Editing a minibinder against a DUF3244 domain-containing protein

A phenylalanine stands on a loop of the target, next to an arginine, offering an aromatic ring and a positive charge side by side. The target is a DUF3244 domain-containing protein from Acanthoscelides obtectus, possibly a single domain of it. All structures and binding effects here are computed, not measured.

Target sequence: MDLNKINEIAATGHTSKPKKNLYELPLNQYQTVFSLRIVQGRFGQVPLVELQNFIVFLPGRATEVIIENLENFTPGRYAIAYTGSEASSFEDNQVHHFKLKDLHE

Starting binder: MSKKELKAKIRELKGQTDLLDDYAYVKFGPYGYGPEEDEEGEPMSPEMIIVAAIYRMLRSELAKYKAQLAAVEAAEAQ

Predicted complex (target, then binder):
Amino acid sequence: MDLNKINEIAATGHTSKPKKNLYELPLNQYQTVFSLRIVQGRFGQVPLVELQNFIVFLPGRATEVIIENLENFTPGRYAIAYTGSEASSFEDNQVHHFKLKDLHE
Amino acid sequence: MSKKELKAKIRELKGQTDLLDDYAYVKFGPYGYGPEEDEEGEPMSPEMIIVAAIYRMLRSELAKYKAQLAAVEAAEAQ
């Protein structure tokens, strides 16, 4: 009996990959997106992307647009890159940016 | 409230919500954004509790005005 395999199936949707912030990813380096989900975070719904070695929460401001486009997502077809930050108009805060691209275009 | 006024209010609230969301994203990182599905979620700090409460209030107000706008637009479409 393969308990590791059974436990992996039971944990489907709750990945064991380490979590990272978007701004901890290498700048302008595209990484393949293996899954894209909207999850209920502590502050509401947020997008969650699964990369090769990490899961990454995206900024909550992207949630609504991603919900509207989620039905068009295909695992492995798209890649994401962290594209930098800019100063927020509020306090000393930063706004972090990302870009998705279609690997088939 | 007119359709124009509703759209302006929604834009204002969305802007405020996005500012708070960007702040929380930097301040609390993935642990503050952690999925509700985590079995061993860490306790929220007092600051996180206050920020989350404000965020929920903004989201509630935003939903209210979006529902009003949808009703106005439905009435116009007949």

The 78-residue binder meets the target with two helices and the loop between them. Each round edits the template, meaning the best design so far. Residues belong to the binder unless assigned to the target.

Q: Would glutamate 37 to glycine hurt how this binder sticks to the target?

A: No, likely no real effect in the model, and the template stays. This loop glutamate forms a salt bridge with target Arg37, whereas glycine only grazes target Lys19. The bridge appears dispensable, as exposed charge pairs often are.

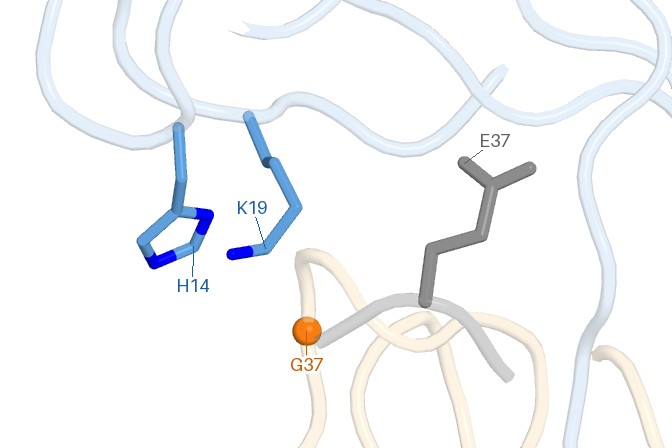
Glutamate 37 to glycine near target His14 and Lys19, with the old binder overlaid on the new pose, the old side chain gray, the new residue orange and target residues blue. Dashes in these pictures mark polar contacts in a single prediction; the text follows the consensus of the predictions, so the two can differ.

Q: In the model, do aspartate 21 to asparagine, glutamate 36 to histidine and glycine 41 to glutamate tighten or loosen the complex?

A: Neither; modelled binding is about the same, and the template stands. In the first helix, Asn21 gives up hydrogen bonds to the backbone of target Gly60 and Arg61. In the loop, His36 leaves target Gln40 for target Thr15, Lys19 and Ile55, while Glu41 gains a salt bridge to target Arg42. Gains and losses may cancel.

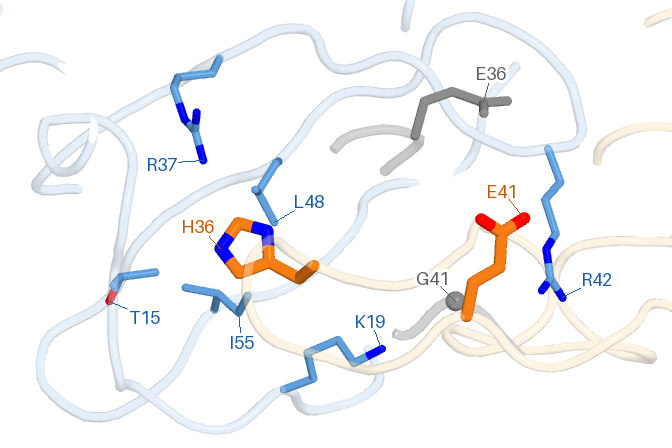
Glutamate 36 to histidine and glycine 41 to glutamate, overlaid near target Thr15, Lys19, Arg42 and Ile55.

Q: Which bin fits tyrosine 31 to aspartate with lysine 66 to arginine: stronger binder, weaker binder or no change?

A: Stronger binder, by prediction, and both edits enter the template. Asp31 keeps the loop's backbone hydrogen bond to target Arg42 and adds a salt bridge to target Lys19. Arg66, in the second helix, preserves the bridge to target Glu64. Tyr25 also gains backbone hydrogen bonds to target Asn21 and Tyr23. The added charge pair plausibly helps, but neither edit is tested alone.

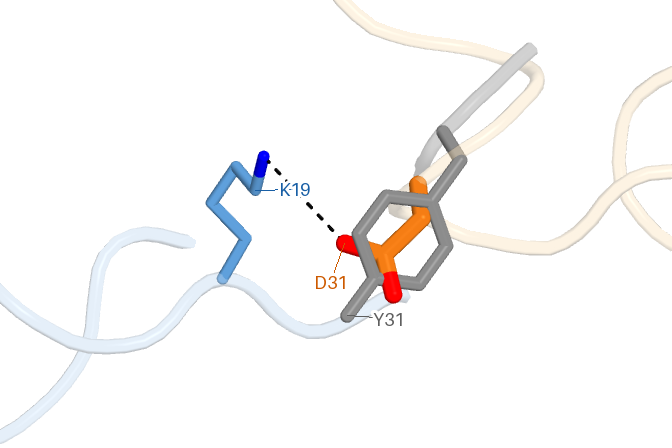
Tyrosine 31 to aspartate beside target Lys19.

Q: Is aspartate 22 to glutamate with phenylalanine 28 to glycine positive, negative or null for affinity?

A: Strongly negative in the prediction, so the template stays. In its first helix, Asp22 pairs with target Arg61 and Phe28 rests against target Phe43. The variant cannot be placed reliably, leaving its contacts unknown. Glycine removes the ring and may weaken the helix, while glutamate keeps the charge but changes its reach.

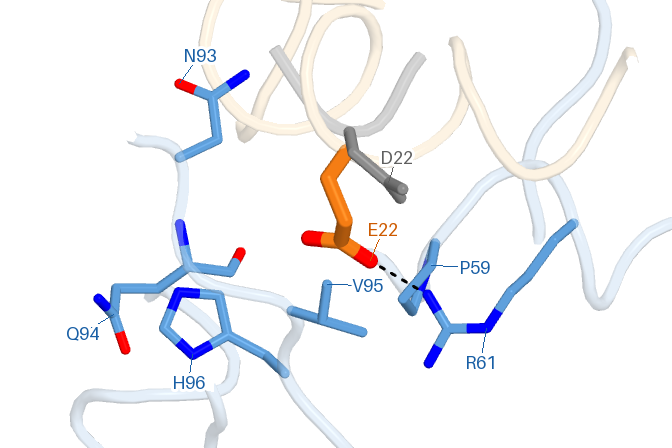
Aspartate 22 to glutamate near target Arg61, Asn93 and Val95.

Q: Should I prioritize tyrosine 25 to isoleucine with arginine 56 to threonine when choosing binders to make?

A: No, set it aside; predicted binding falls sharply, and no trustworthy complex emerges. Tyr25, in the first helix, nestles among target Leu22, Tyr23, Phe57, Leu58 and Pro59 and hydrogen-bonds to the backbone there. Isoleucine has neither its ring nor its hydroxyl. In the second helix, threonine probably cannot reach the backbone of target Arg42 as Arg56 does.

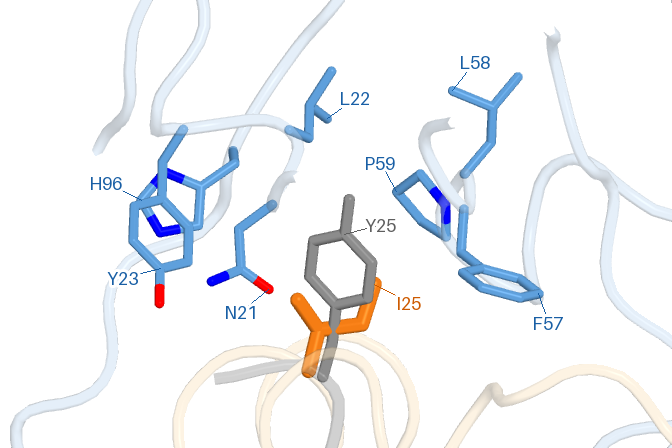
Tyrosine 25 to isoleucine among target Leu22, Tyr23, Phe57 and Pro59.

Q: Would aspartate 21 to tyrosine with glutamate 42 to tryptophan hurt binding?

A: Yes, it is predicted to hurt badly, and neither edit is kept. Tyr21 still touches target Gly60 but loses the hydrogen bond, while Trp42 retains the loop's backbone bond to target Arg42. Tyr25 loses its bonds to target Asn21 and Tyr23, suggesting that added bulk disturbs the seating of the first helix.

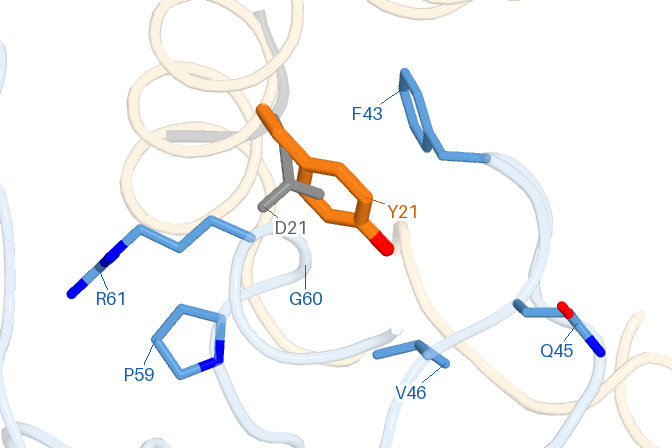
Aspartate 21 to tyrosine near target Pro59, Gly60 and Arg61.

Q: Do valine 26 to isoleucine, glutamate 36 to leucine and valine 51 to leucine tighten or loosen the modelled complex?

A: They loosen it greatly in the model and are dropped. Ile26 adds first-helix contact with target Asn93, Gln94 and His96, and Leu51 keeps the second helix against target Phe43. However, Leu36 loses a backbone hydrogen bond to target Gln40, as Asp31 does to target Arg42. A disturbed loop may outweigh the extra packing.

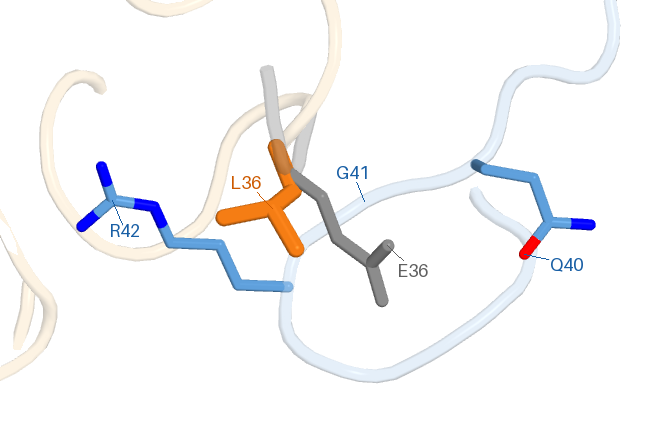
Glutamate 36 to leucine beside target Gln40, Gly41 and Arg42.

Q: Does aspartate 22 to glutamine with phenylalanine 28 to valine sort as stronger, weaker or unchanged?

A: Much weaker, by prediction, with no dependable binding arrangement, so the template holds. Glutamine removes the charge facing target Arg61, and valine removes the ring facing target Phe43. These positions again change together, so their effects cannot be separated.

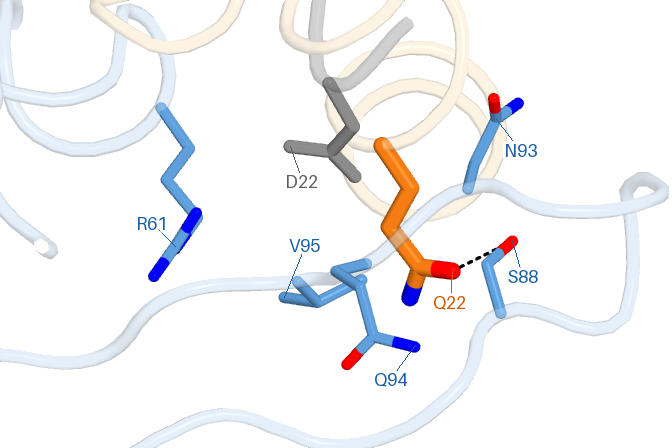
Aspartate 22 to glutamine near target Arg61, Asn93 and Val95.

Q: How does alanine 24 to methionine with proline 30 to methionine rate for affinity?

A: Negative, the model suggests, and the template stays. Met24, in the first helix, touches target Phe43 as alanine does. In the loop, Met30 keeps target Lys19 and Phe57 but loses proline's contact with target Lys20, Asn21 and Glu24. Tyr25 also sheds backbone bonds, so proline's rigidity may help organize this region.

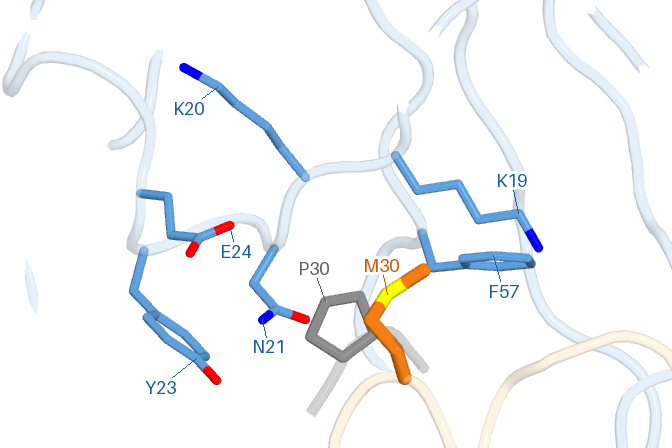
Proline 30 to methionine near target Lys19, Asn21 and Phe57.

Q: Should I prioritize glutamate 42 to phenylalanine?

A: No particular reason; predicted binding is about unchanged, and Glu42 stays. This loop position bonds to target Arg42 through its backbone, which either residue supplies. Tolerance of a ring here hints that Tyr21 is the costlier partner in the earlier pairing with Trp42, although tryptophan is larger than phenylalanine.

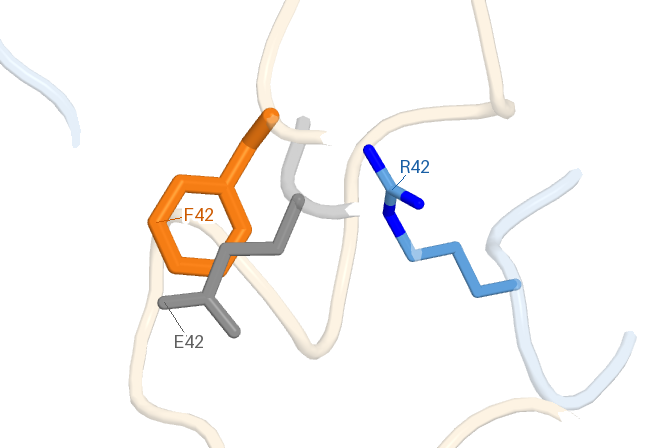
Glutamate 42 to phenylalanine beside target Arg42.

Q: Would methionine 48 to aspartate hurt how the binder sticks?

A: Yes, it is predicted to hurt, and the edit is dropped. Met48 reaches from the second helix to target Phe43, whereas aspartate makes no lasting contact. Asp31 also loses its links to target Lys19 and Arg42. A short, charged side chain seems poorly suited to a place beside the ring.

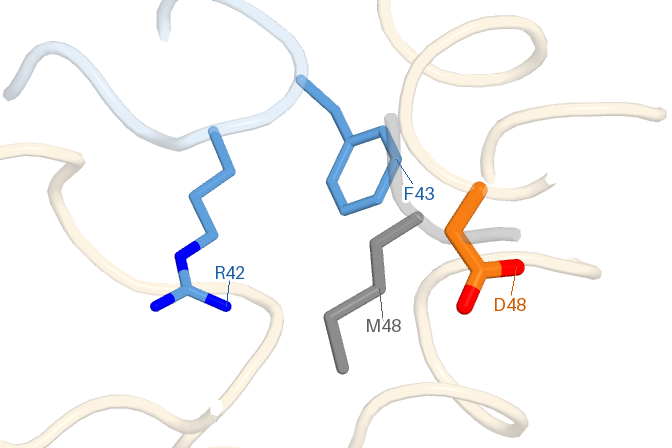
Methionine 48 to aspartate near target Arg42 and Phe43.

Q: In the model, do aspartate 22 to serine, tyrosine 33 to threonine and proline 35 to methionine tighten or loosen the complex?

A: They loosen the modelled complex severely, leaving its geometry uncertain, and the template stands. Serine lacks the charge that pairs with target Arg61. In the template's loop, Tyr33 lies against target Phe43 and Val46 and bonds to the backbone of target Gly60, while Pro35 meets target Phe57. Disrupting any of these could be responsible.

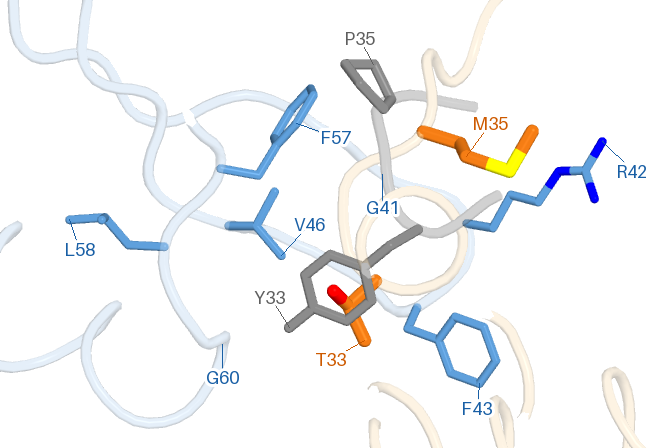
Tyrosine 33 to threonine and proline 35 to methionine near target Phe43, Val46, Phe57 and Gly60.

Q: Do leucine 19 to methionine, valine 26 to aspartate and methionine 48 to glutamine make a stronger binder, a weaker one or no change?

A: A stronger binder, by prediction, and all three join the template. Met19, in the first helix, keeps leucine's contact with target Phe90. Where valine only skims the surface, Asp26 hydrogen-bonds to target His96 and the backbone of target Gln94. Gln48 trades contact with target Phe43 for a hydrogen bond to target Arg42. The new bonds plausibly outweigh the loss of Asp31's bridge to target Lys19.

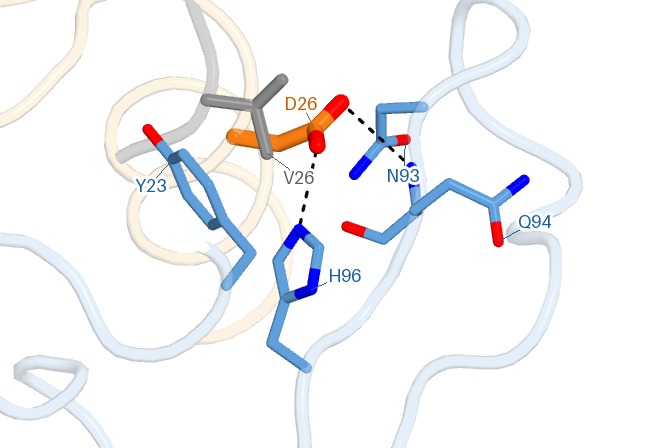
Valine 26 to aspartate near target Asn93, Gln94 and His96.

Q: Is lysine 27 to glutamate with tyrosine 33 to glutamine positive, negative or null for affinity?

A: Strongly negative, as computed, and neither is kept. Position 27, in the first helix, makes little contact either way, though glutamate might be repelled by target Glu91 and Asp92. Gln33 loses tyrosine's hold on target Phe43, Val46 and Gly60, and the binder shifts position. The ring probably helps anchor the loop.

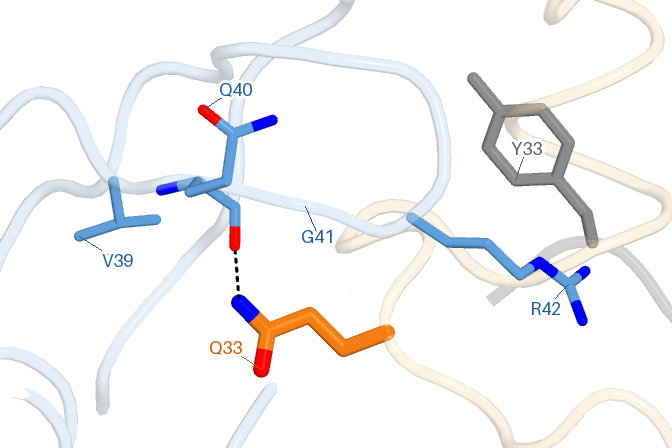
Tyrosine 33 to glutamine, overlaid near target Val39, Gln40, Gly41 and Arg42.

Q: Should I prioritize methionine 19 to arginine with glycine 29 to leucine?

A: No, keep the template; expected binding falls. Arg19 largely gives up the nonpolar contact with target Phe90. In the loop, Gly29 brushes target Asn21 and Tyr23, but leucine finds no steady partner, and nearby Tyr25 loses hydrogen bonds. The turn may depend on glycine's flexibility.

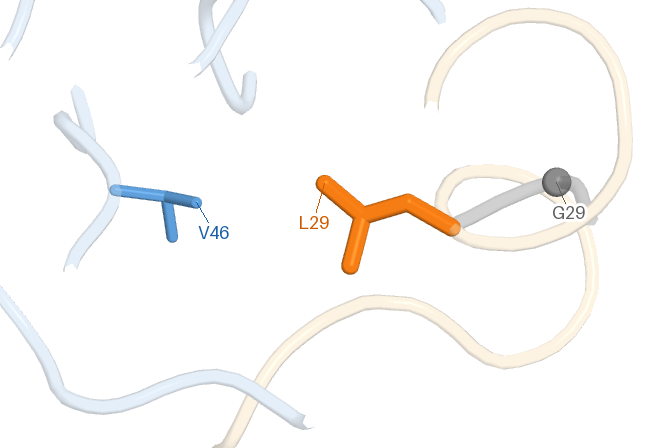
Glycine 29 to leucine, overlaid, with target Val46 drawn.

Q: Would methionine 19 to leucine hurt binding?

A: No, the model shows no real effect, and Met19 stays. Both hydrophobic side chains lie against target Phe90. This reversal suggests that the gain in the round introducing Met19 comes from Asp26, Gln48 or both.

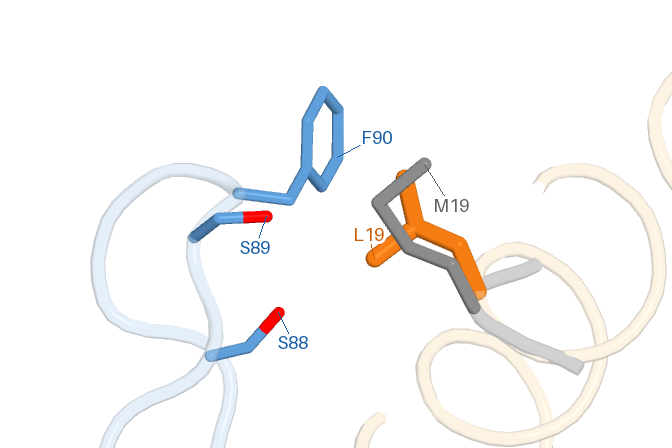
Methionine 19 to leucine beside target Ser88, Ser89 and Phe90.

Q: Do aspartate 21 to proline and aspartate 26 to serine tighten or loosen the modelled complex?

A: They are predicted to loosen it greatly, with no credible placement, and are discarded. Proline cannot reproduce Asp21's bonds to the backbone of target Gly60 and Arg61, and it may kink the first helix. Serine may be too short to link target Gln94 and His96.

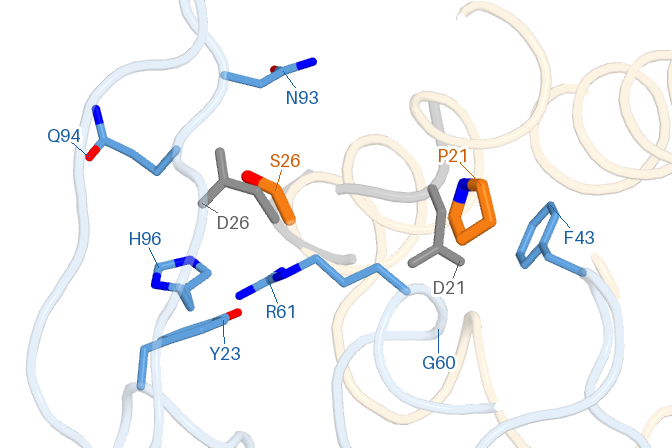
Aspartate 21 to proline and aspartate 26 to serine near target Gly60, Arg61, Gln94 and His96.

Q: Which bin fits tyrosine 55 to serine: stronger, weaker or no change?

A: Stronger, by prediction, and this becomes the template. Ser55, in the second helix, gives up packing against target Phe43 but keeps the hydrogen bond to its backbone. Arg59 now touches target Gly44, Tyr33 reaches target Phe57, and Gly32 bonds to target Arg42. The smaller side chain may let the surrounding interface settle more closely.

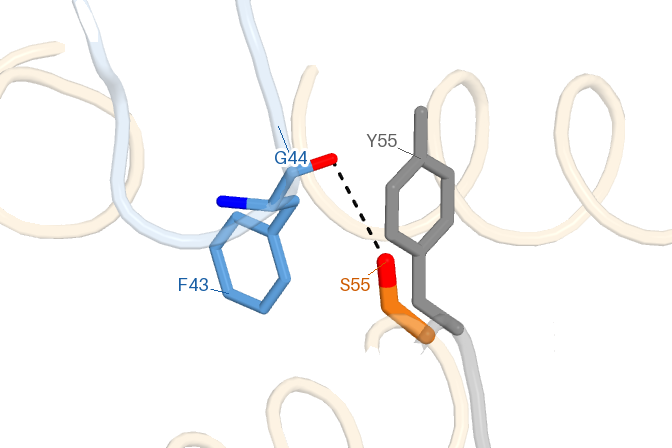
Tyrosine 55 to serine beside target Phe43 and Gly44.

Q: How does phenylalanine 28 to glutamine with glutamate 36 to aspartate rate for affinity?

A: Strongly negative in the model, so the template stays. Gln28 still meets target Phe43, but with a polar amide in place of a ring. The shorter Asp36 loses the loop's contact with target Gly41, and Tyr25 loses backbone bonds. Poorer aromatic packing is a plausible cause, though it is not isolated.

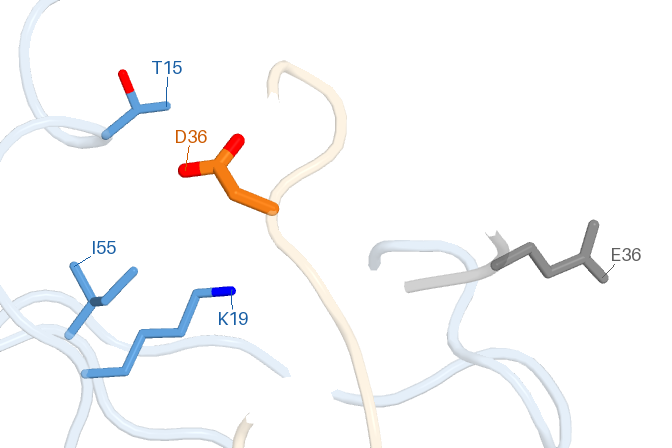
Glutamate 36 to aspartate, overlaid near target Thr15, Lys19 and Ile55.

The best-ranked variant is predicted to bind far better than the start. It carries leucine 19 to methionine, valine 26 to aspartate, tyrosine 31 to aspartate, methionine 48 to glutamine, tyrosine 55 to serine and lysine 66 to arginine.

Final binder: MSKKELKAKIRELKGQTDMLDDYAYDKFGPDGYGPEEDEEGEPMSPEQIIVAAISRMLRSELAKYRAQLAAVEAAEAQ

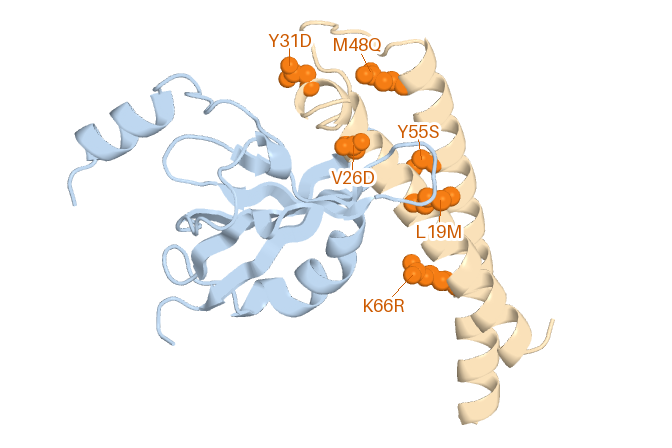
The whole final complex, with the target pale blue, the binder pale orange and side chains that differ from the start as orange spheres.

The predictions favor an aromatic core, with Tyr25 against target Leu22, Tyr23 and Phe57, and Phe28 and Tyr33 against target Phe43. Around it they favor short acids: Asp21 at the backbone of target Gly60, Asp22 opposite target Arg61, and Asp26 at target Gln94 and His96. They also favor leucine or methionine at 19, a small hydroxyl side chain at 55, and designs carrying Asp31, Gln48 and Arg66. Positions 37 and 42 appear more forgiving.

Most of these preferences rest on grouped edits. With that caution, the predictions argue against removing the core rings, replacing Gly29 or Pro30 with longer side chains, putting tyrosine or proline at 21, or placing aspartate at 48 beside the target's phenylalanine.